Side-chain changes in an antibody modelled against a Bacillus DUF3903 protein

The target is a DUF3903 domain-containing protein from Bacillus, possibly a single domain of it: MIHRYEIEFSIMYGGKVTNLQSTIIPASSLEEANEKLQSEVKRRLGTCRVKIDTASLCSSEDGRYIIEPK

The starting design is an antibody Fv: VH: QVQLVQSGAEVKKPGASVKVSCKASGYNFTLFNIHWVRQAPGQGLEWMGRINPNFDDTKYAPRLQDRVTMTRDTSTSTVYMELSSLRSEDTAVYYCASLLIPSDYWGQGTTVTVSS VL: DVVMTQSPLSLPVTLGQPASISCKSSQSLLGSNGRNYLNWFQQRPGQSPRRLIYQASNRAPGVPDRFSGSGSGTDFTLKISRVEAEDVGVYYCLQRLDGSYLFGQGTRLEIK

Predicted complex (target, then binder):
């Protein structure tokens, strides 16, 4: 089952920490969403760490929605 | 690696519409927003809006929201920006960008000229 | 509505001398996490914009250390310690709050 996860995160890069940023990631679990995010950020920046601040399933009220497992 | 390639220059008449494409490669297209920024000749940068490519989650600058539409085609890793009811002041270079702090990628720009 | 105001709008500088550019926001850019949502971009003639500074003071990858940013809240400054010929271009501050972006008017830096 695919859910949509809204993830707020920061990136630790070069001894600095970025502002919070967000994206929406389609994944079957939060672990998969995190893995997708970590992998792509590391591909762009090399040595870095992604710190997830918050994660939530999207709702439908403002163009977001929850996709329930079947 | 990461690359954003935009469609070619356009010449349009007032009242027409223009649709500029931005094809992404070298990364998972569905993970991050694509932004559109334009720049009229001799003028500053103006943010137009952004789209989340994994579904139609868009946000537009209030000044343009009645005339701009952003869409995507995930099968070709392409986003589109369409601006309708063109006026001469819409003459500009239009950029797409993947803005992931601190690592950004910008398209090469697309010149749109609106003239009678 | 948030307004971003840069000064000066035109900045002629002698090669090798320092330059300073101000950006003021009508609304605080300091988030509840204590970090400023303020960025600086450079656009060289005929090129796409390039991020110089994020979070008010952090240099982006590949940006020389002669560029520095400072300030908090509503008042921010970009400094170039020694202007080089390649620094000619337009400099923009950018705020990003609530997923929206707003550029300042730009400061055109020229060698006199």
């Amino acid at each position: 089952m695919i859910h949509r996860y809204e993830i707020e995160f920061s990136i630790m890069y070069g001894g600095k920490v970025t502002n919070l940023q967000s994206t929406i990631i389609p994944a079957s679990s939060l672990e998969e969403a995190n893995e997708k995010l970590q992998s792509e950020v590391k591909r762009r920046l090399g040595t870095c760490r992604v710190k997830i601040d918050t994660a939530s399933l999207c709702s439908s009220e403002d163009g977001r929605y929850i996709i329930e497992p079947k | 690696q990461v690359q954003l390639v935009q469609s070619g220059a356009e010449v349009k008449k007032p009242g027409a519409s223009v649709k500029v494409s931005c094809k992404a490669s070298g990364y998972n297209f569905t993970l991050f927003n694509i932004h559109w920024v334009r720049q009229a000749p001799g003028q500053g940068l103006e943010w137009m809006g952004r789209i989340n490519p994994n579904f139609d989650d868009t946000k537009y600058a209030p000044r343009l929201q009645d005339r701009v539409t952003m869409t995507r085609d995930t099968s070709t890793s392409t986003v589109y920006m369409e601006l309708s009811s063109l006026r001469s002041e819409d003459t500009a270079v239009y950029y797409c960008a993947s803005l992931l702090i601190p690592s950004d990628y910008w398209g090469q720009g697309t010149t749109v000229t609106v003239s009678s | 509505d948030v307004v971003m105001t840069q000064s000066p709008l035109s900045l002629p500088v002698t090669l090798g001398q320092p330059a300073s550019i101000s950006c003021k926001s009508s609304q605080s850019l300091l988030g509840s996490n204590g970090r400023n949502y303020l960025n600086w971009f450079q656009q060289r003639p005929g090129q796409s914009p390039r991020r110089l500074i994020y979070q008010a003071s952090n240099r982006a990858p590949g940006v020389p250390d002669r560029f520095s940013g400072s300030g908090s809240g509503t008042d921010f400054t970009l400094k170039i310690s020694r202007v080089e010929a390649e620094d000619v271009g337009v400099y923009y501050c950018l705020q990003r709050l609530d997923g929206s972006y707003l550029f300042g008017q730009g400061t055109r830096l020229e060698i006199k």

All structures and binding effects described here are predicted by computation, and none is measured. Residues are numbered sequentially along each chain; those marked heavy or light are the antibody's, and the others are the target's.

The heavy chain lies across the target's helical face, from K36 to L45, and the neighbouring strands. The light chain mainly meets the loop from Y13 to L20. Each round makes a change to the reference, the best design so far.

1. Heavy L100N replaces a CDR-H3 leucine that packs against F9, I11 and R44. The variant ranks far worse, and no reliable complex is predicted. A polar amide is probably a poor partner for the hydrophobic strand residues F9 and I11.

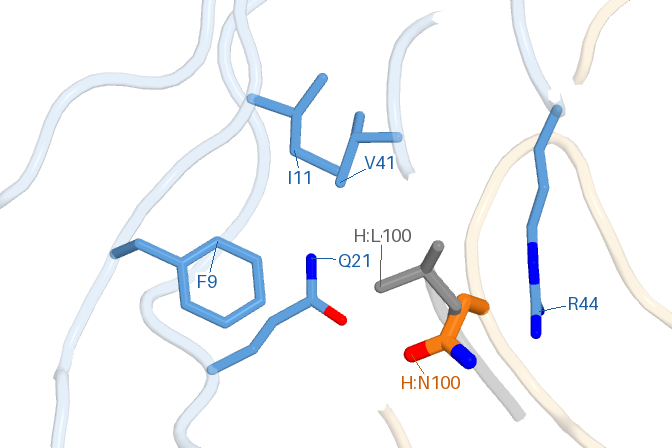
Heavy L100N overlaid on the reference pose near F9, I11 and R44, with the old side chain gray, the new one orange and target residues blue. The close-ups each come from a single predicted structure, whose polar contacts are dashed; the discussion ignores those that don't recur across predictions.

2. Heavy S98V removes a hydroxyl from a residue that hydrogen-bonds to R44. The design ranks worse. Valine only grazes the arginine, and heavy S103 loses contact with L45. The likely cost is the hydrogen bond, which valine's side chain cannot make.

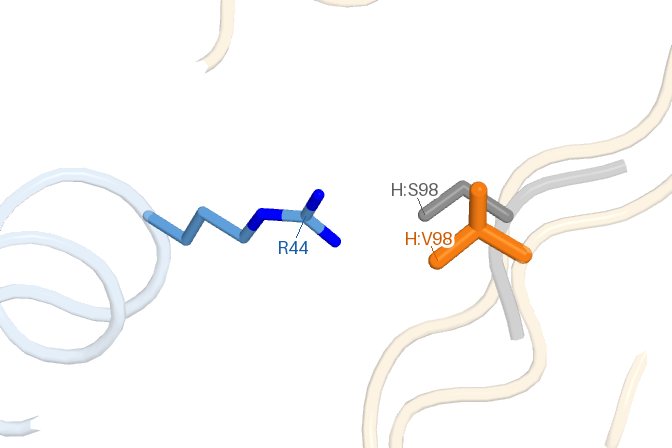
Heavy S98V beside R44.

3. Light P61I alters the CDR-L2 proline resting on Y13. It ranks worse. Isoleucine still touches Y13, but light R35 and light Q55 lose contacts with V17. Proline's compact, rigid ring may help position the light chain against this loop.

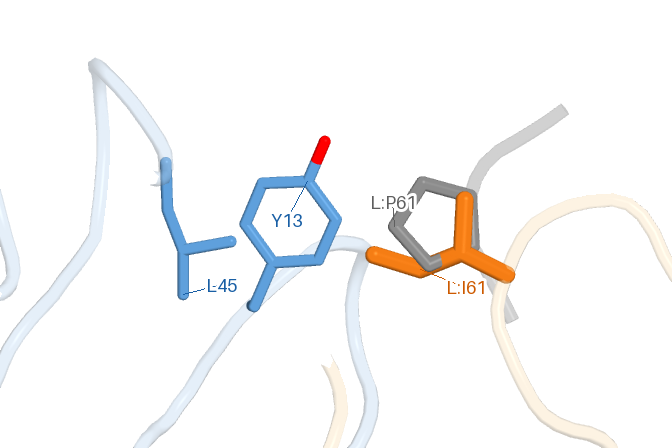
Light P61I with Y13 and L45.

4. Heavy L100R puts arginine in place of the leucine contacting F9, I11 and R44. The result ranks far worse, with no dependable pose. As with asparagine, a polar group seems unwelcome here, and this one also brings positive charge near R44.

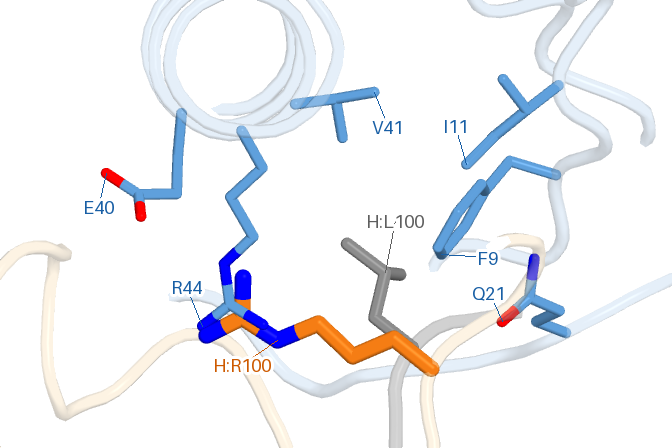
Heavy L100R overlaid on the reference pose, near F9, I11 and R44.

5. Heavy I101N changes a residue that packs against T18 and Q21 and hydrogen-bonds to Q21 through its backbone. This ranks better and becomes the reference. Asparagine keeps the T18 contact and the backbone bond but gives up packing on Q21, while light Q55 gains contact with T18. An amide may suit these polar surroundings better than a hydrocarbon, although no new hydrogen bond explains the gain.

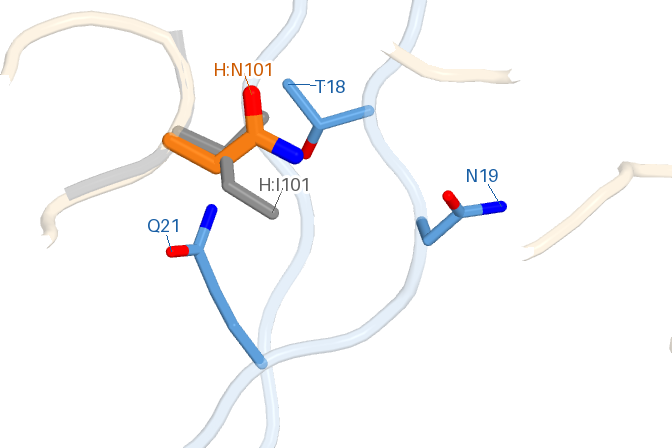
Heavy I101N among T18, N19 and Q21.

6. Heavy S103N enlarges a serine lying against L45. The variant ranks far worse and yields no trustworthy pose. Space beside the helix may be too tight for the longer amide.

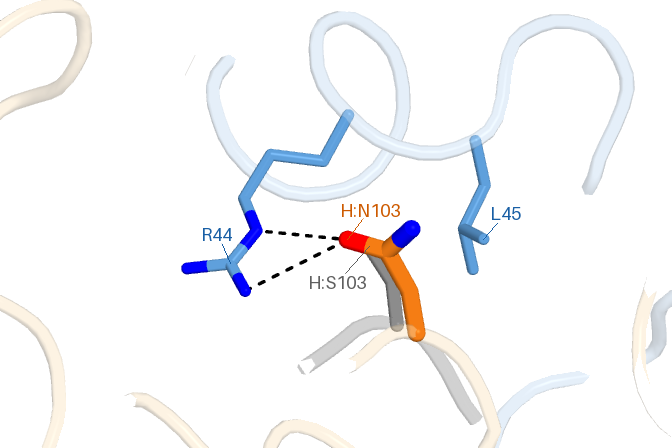
Heavy S103N beside R44 and L45.

7. Heavy N52I replaces a CDR-H2 asparagine that only brushes T23 and I24. It ranks far worse, and the complex is no longer predicted with confidence. Such faint contacts do not explain the drop; a branched, nonpolar side chain may crowd the strand or disturb the antibody's loop.

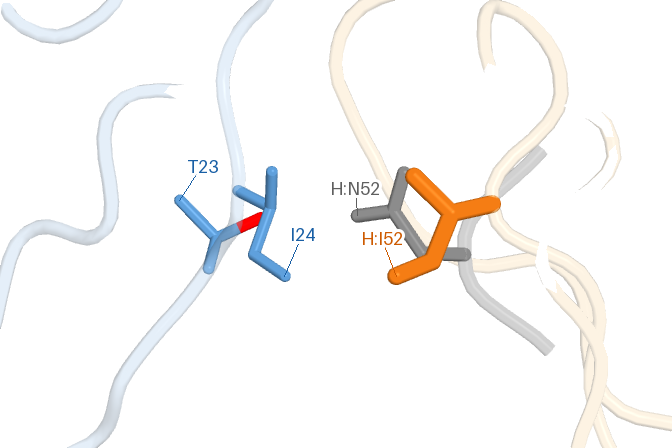
Heavy N52I next to T23 and I24.

8. Heavy L31Y acts on a CDR-H1 leucine that packs against I25, K36 and E40, with a backbone hydrogen bond to T23. The design ranks worse. Tyrosine retains all of these and reaches P26, but heavy T30 loses its own contact with P26. Leucine's size appears to fit better between strand and helix.

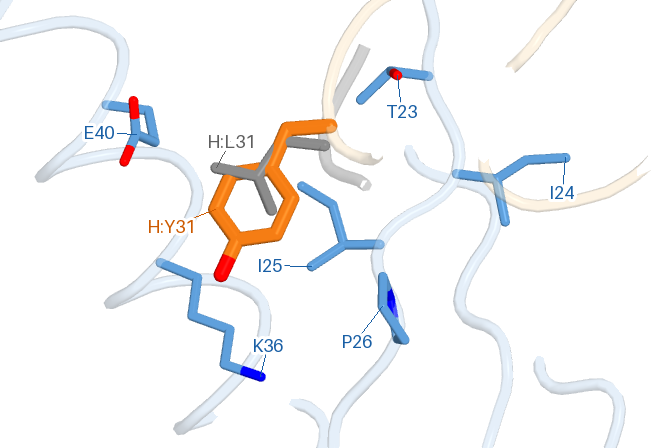
Heavy L31Y with T23, I25, P26, K36 and E40.

9. Light P61R exchanges the proline on Y13 for a long, charged residue. This ranks far worse. Arginine still meets Y13, but the pose shifts: heavy D57 gains a salt bridge with R4, while heavy Y105 leaves R44 and light R35 leaves V17. Again, proline's shape seems to matter beyond simply touching Y13.

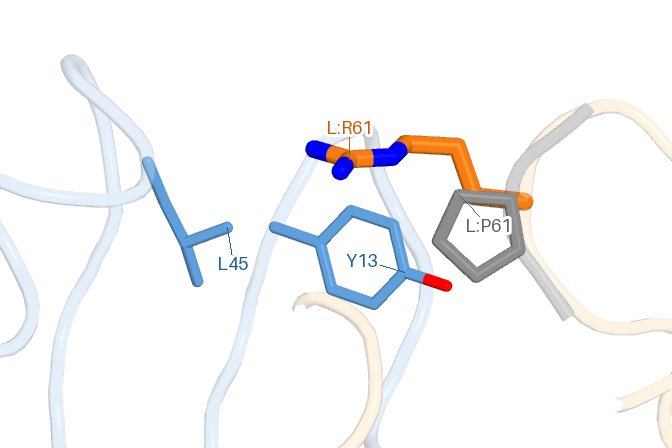
Light P61R near Y13 and L45, with the old binder overlaid on the new pose.

10. Light R96S shortens a CDR-L3 arginine that hydrogen-bonds to the backbone of L20. It ranks better, and the reference now carries heavy I101N + light R96S. Serine makes no lasting target contact. However, light R35 gains hydrogen bonds to S10 and the T18 backbone, and light N58 to the V17 backbone, though light Q55 loses some contacts. Removing the long side chain may let the light chain settle more favorably on the loop.

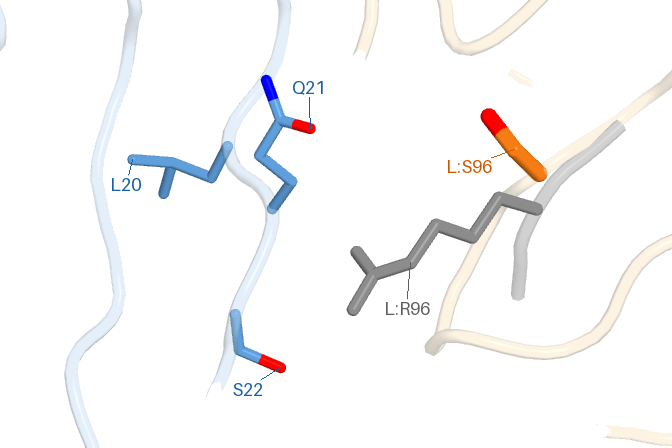
Light R96S near L20, Q21 and S22.

11. Light P61Y places an aromatic ring where proline contacts Y13. The variant ranks far worse, without a credible pose. As with isoleucine and arginine, added bulk or lost backbone rigidity could be responsible.

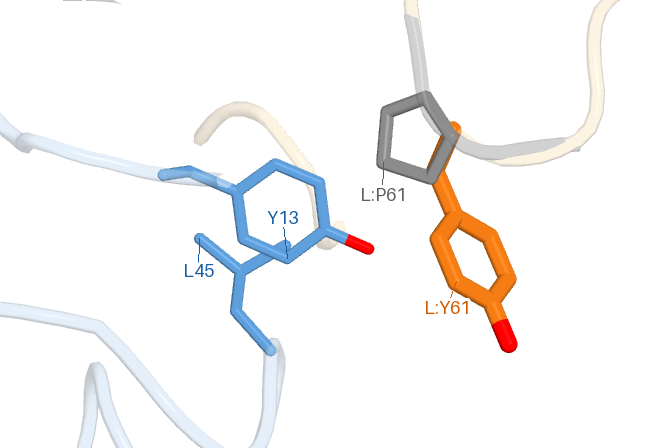
Light P61Y overlaid on the reference pose, near Y13 and L45.

12. Heavy F32N replaces the phenylalanine packed among T23, L37, E40 and R44. The design ranks far worse. Asparagine scarcely reaches T23 and R44 and loses L37 and E40 altogether. The ring probably fills a space between strand and helix that a small amide leaves open.

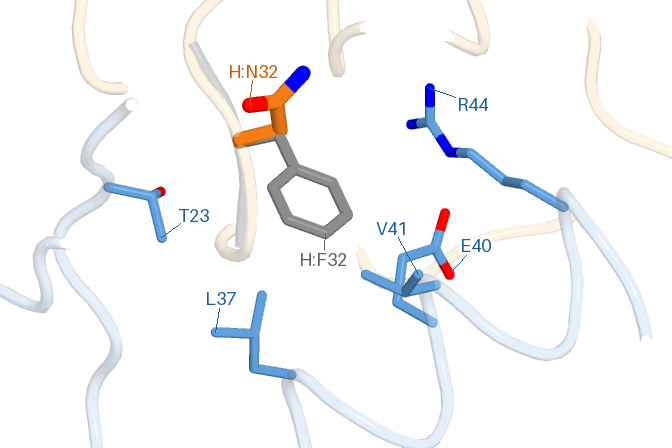
Heavy F32N among T23, L37, E40 and R44.

13. Heavy L31G removes the side chain that lies against I25, K36 and E40. It ranks far worse. Only the backbone bond to T23 remains at this position; heavy F32 also loses R44, and heavy N54 its hydrogen bonds to R4 and I24. Taken with tyrosine, this suggests that the site needs filling, but by a side chain of moderate size.

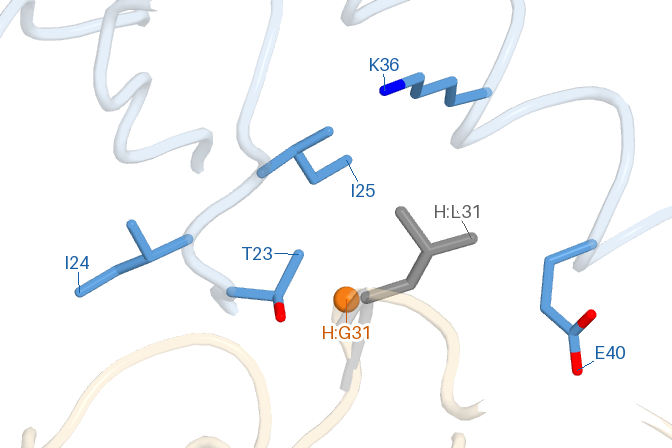
Heavy L31G with T23, I25, K36 and E40.

14. Heavy N101I restores isoleucine where asparagine touches T18 and bonds to Q21 through its backbone, now with light R96S present. The reversal ranks far worse. Local contacts persist, but hydrogen bonds vanish from heavy N54 to R4 and I24, and from light R35 to S10. Asparagine is thus preferred in both backgrounds, perhaps through an effect on the overall seating.

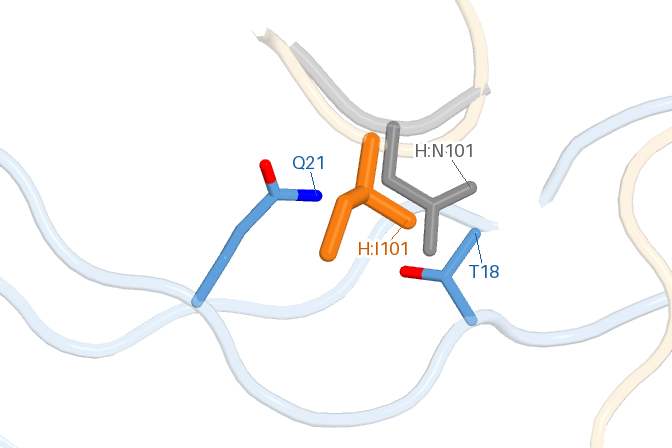
Heavy N101I beside T18 and Q21.

15. Light N36Q lengthens a residue whose backbone hydrogen-bonds to N19. It ranks about the same, and the reference stands. Glutamine hardly contacts N19, but heavy N101 gains a hydrogen bond to N19 and light Y37 to the L20 backbone, which may offset the loss.

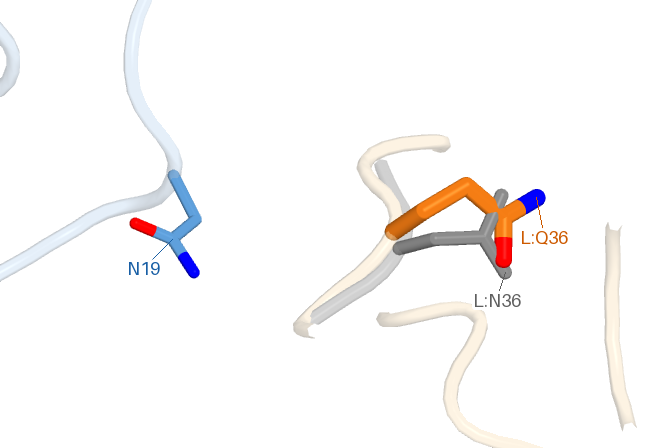
Light N36Q beside N19.

The best design overall is heavy I101N + light R96S, which ranks far better than the start and has a confidently predicted interface: VH: QVQLVQSGAEVKKPGASVKVSCKASGYNFTLFNIHWVRQAPGQGLEWMGRINPNFDDTKYAPRLQDRVTMTRDTSTSTVYMELSSLRSEDTAVYYCASLLNPSDYWGQGTTVTVSS VL: DVVMTQSPLSLPVTLGQPASISCKSSQSLLGSNGRNYLNWFQQRPGQSPRRLIYQASNRAPGVPDRFSGSGSGTDFTLKISRVEAEDVGVYYCLQSLDGSYLFGQGTRLEIK

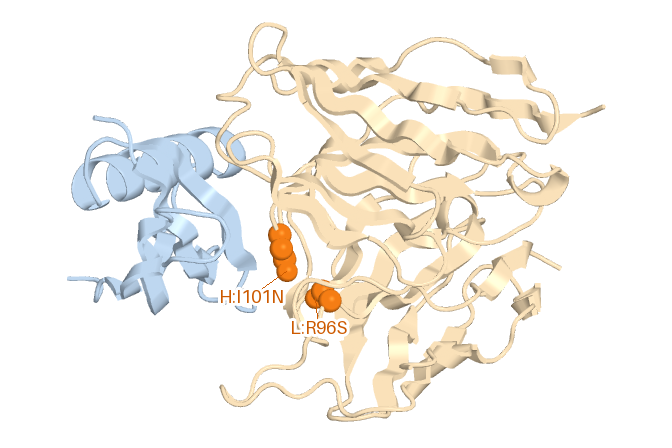
The final complex, with the target pale blue, the binder pale orange and side chains that differ from the start as orange spheres.

The predictions favor hydrophobic side chains where the target's strands meet its helix: leucine at heavy 100 against F9 and I11, phenylalanine at heavy 32 against L37 and R44, and leucine at heavy 31 against I25, K36 and E40. Near R44 and L45 they favor small serines, with heavy S98 supplying a hydrogen bond and heavy S103 fitting closely. Asparagine is preferred at heavy 101, beside T18 and Q21, and at heavy 52, which in the final model hydrogen-bonds to T23 and the I24 backbone.

On the light chain, the models favor proline at 61 against Y13 and serine over arginine at 96, while 36 accepts either amide. They argue against polar replacements at heavy 32 and 100, glycine or tyrosine at heavy 31, branched hydrophobic residues at heavy 52, 98 and 101, and larger side chains at heavy 103 and light 61.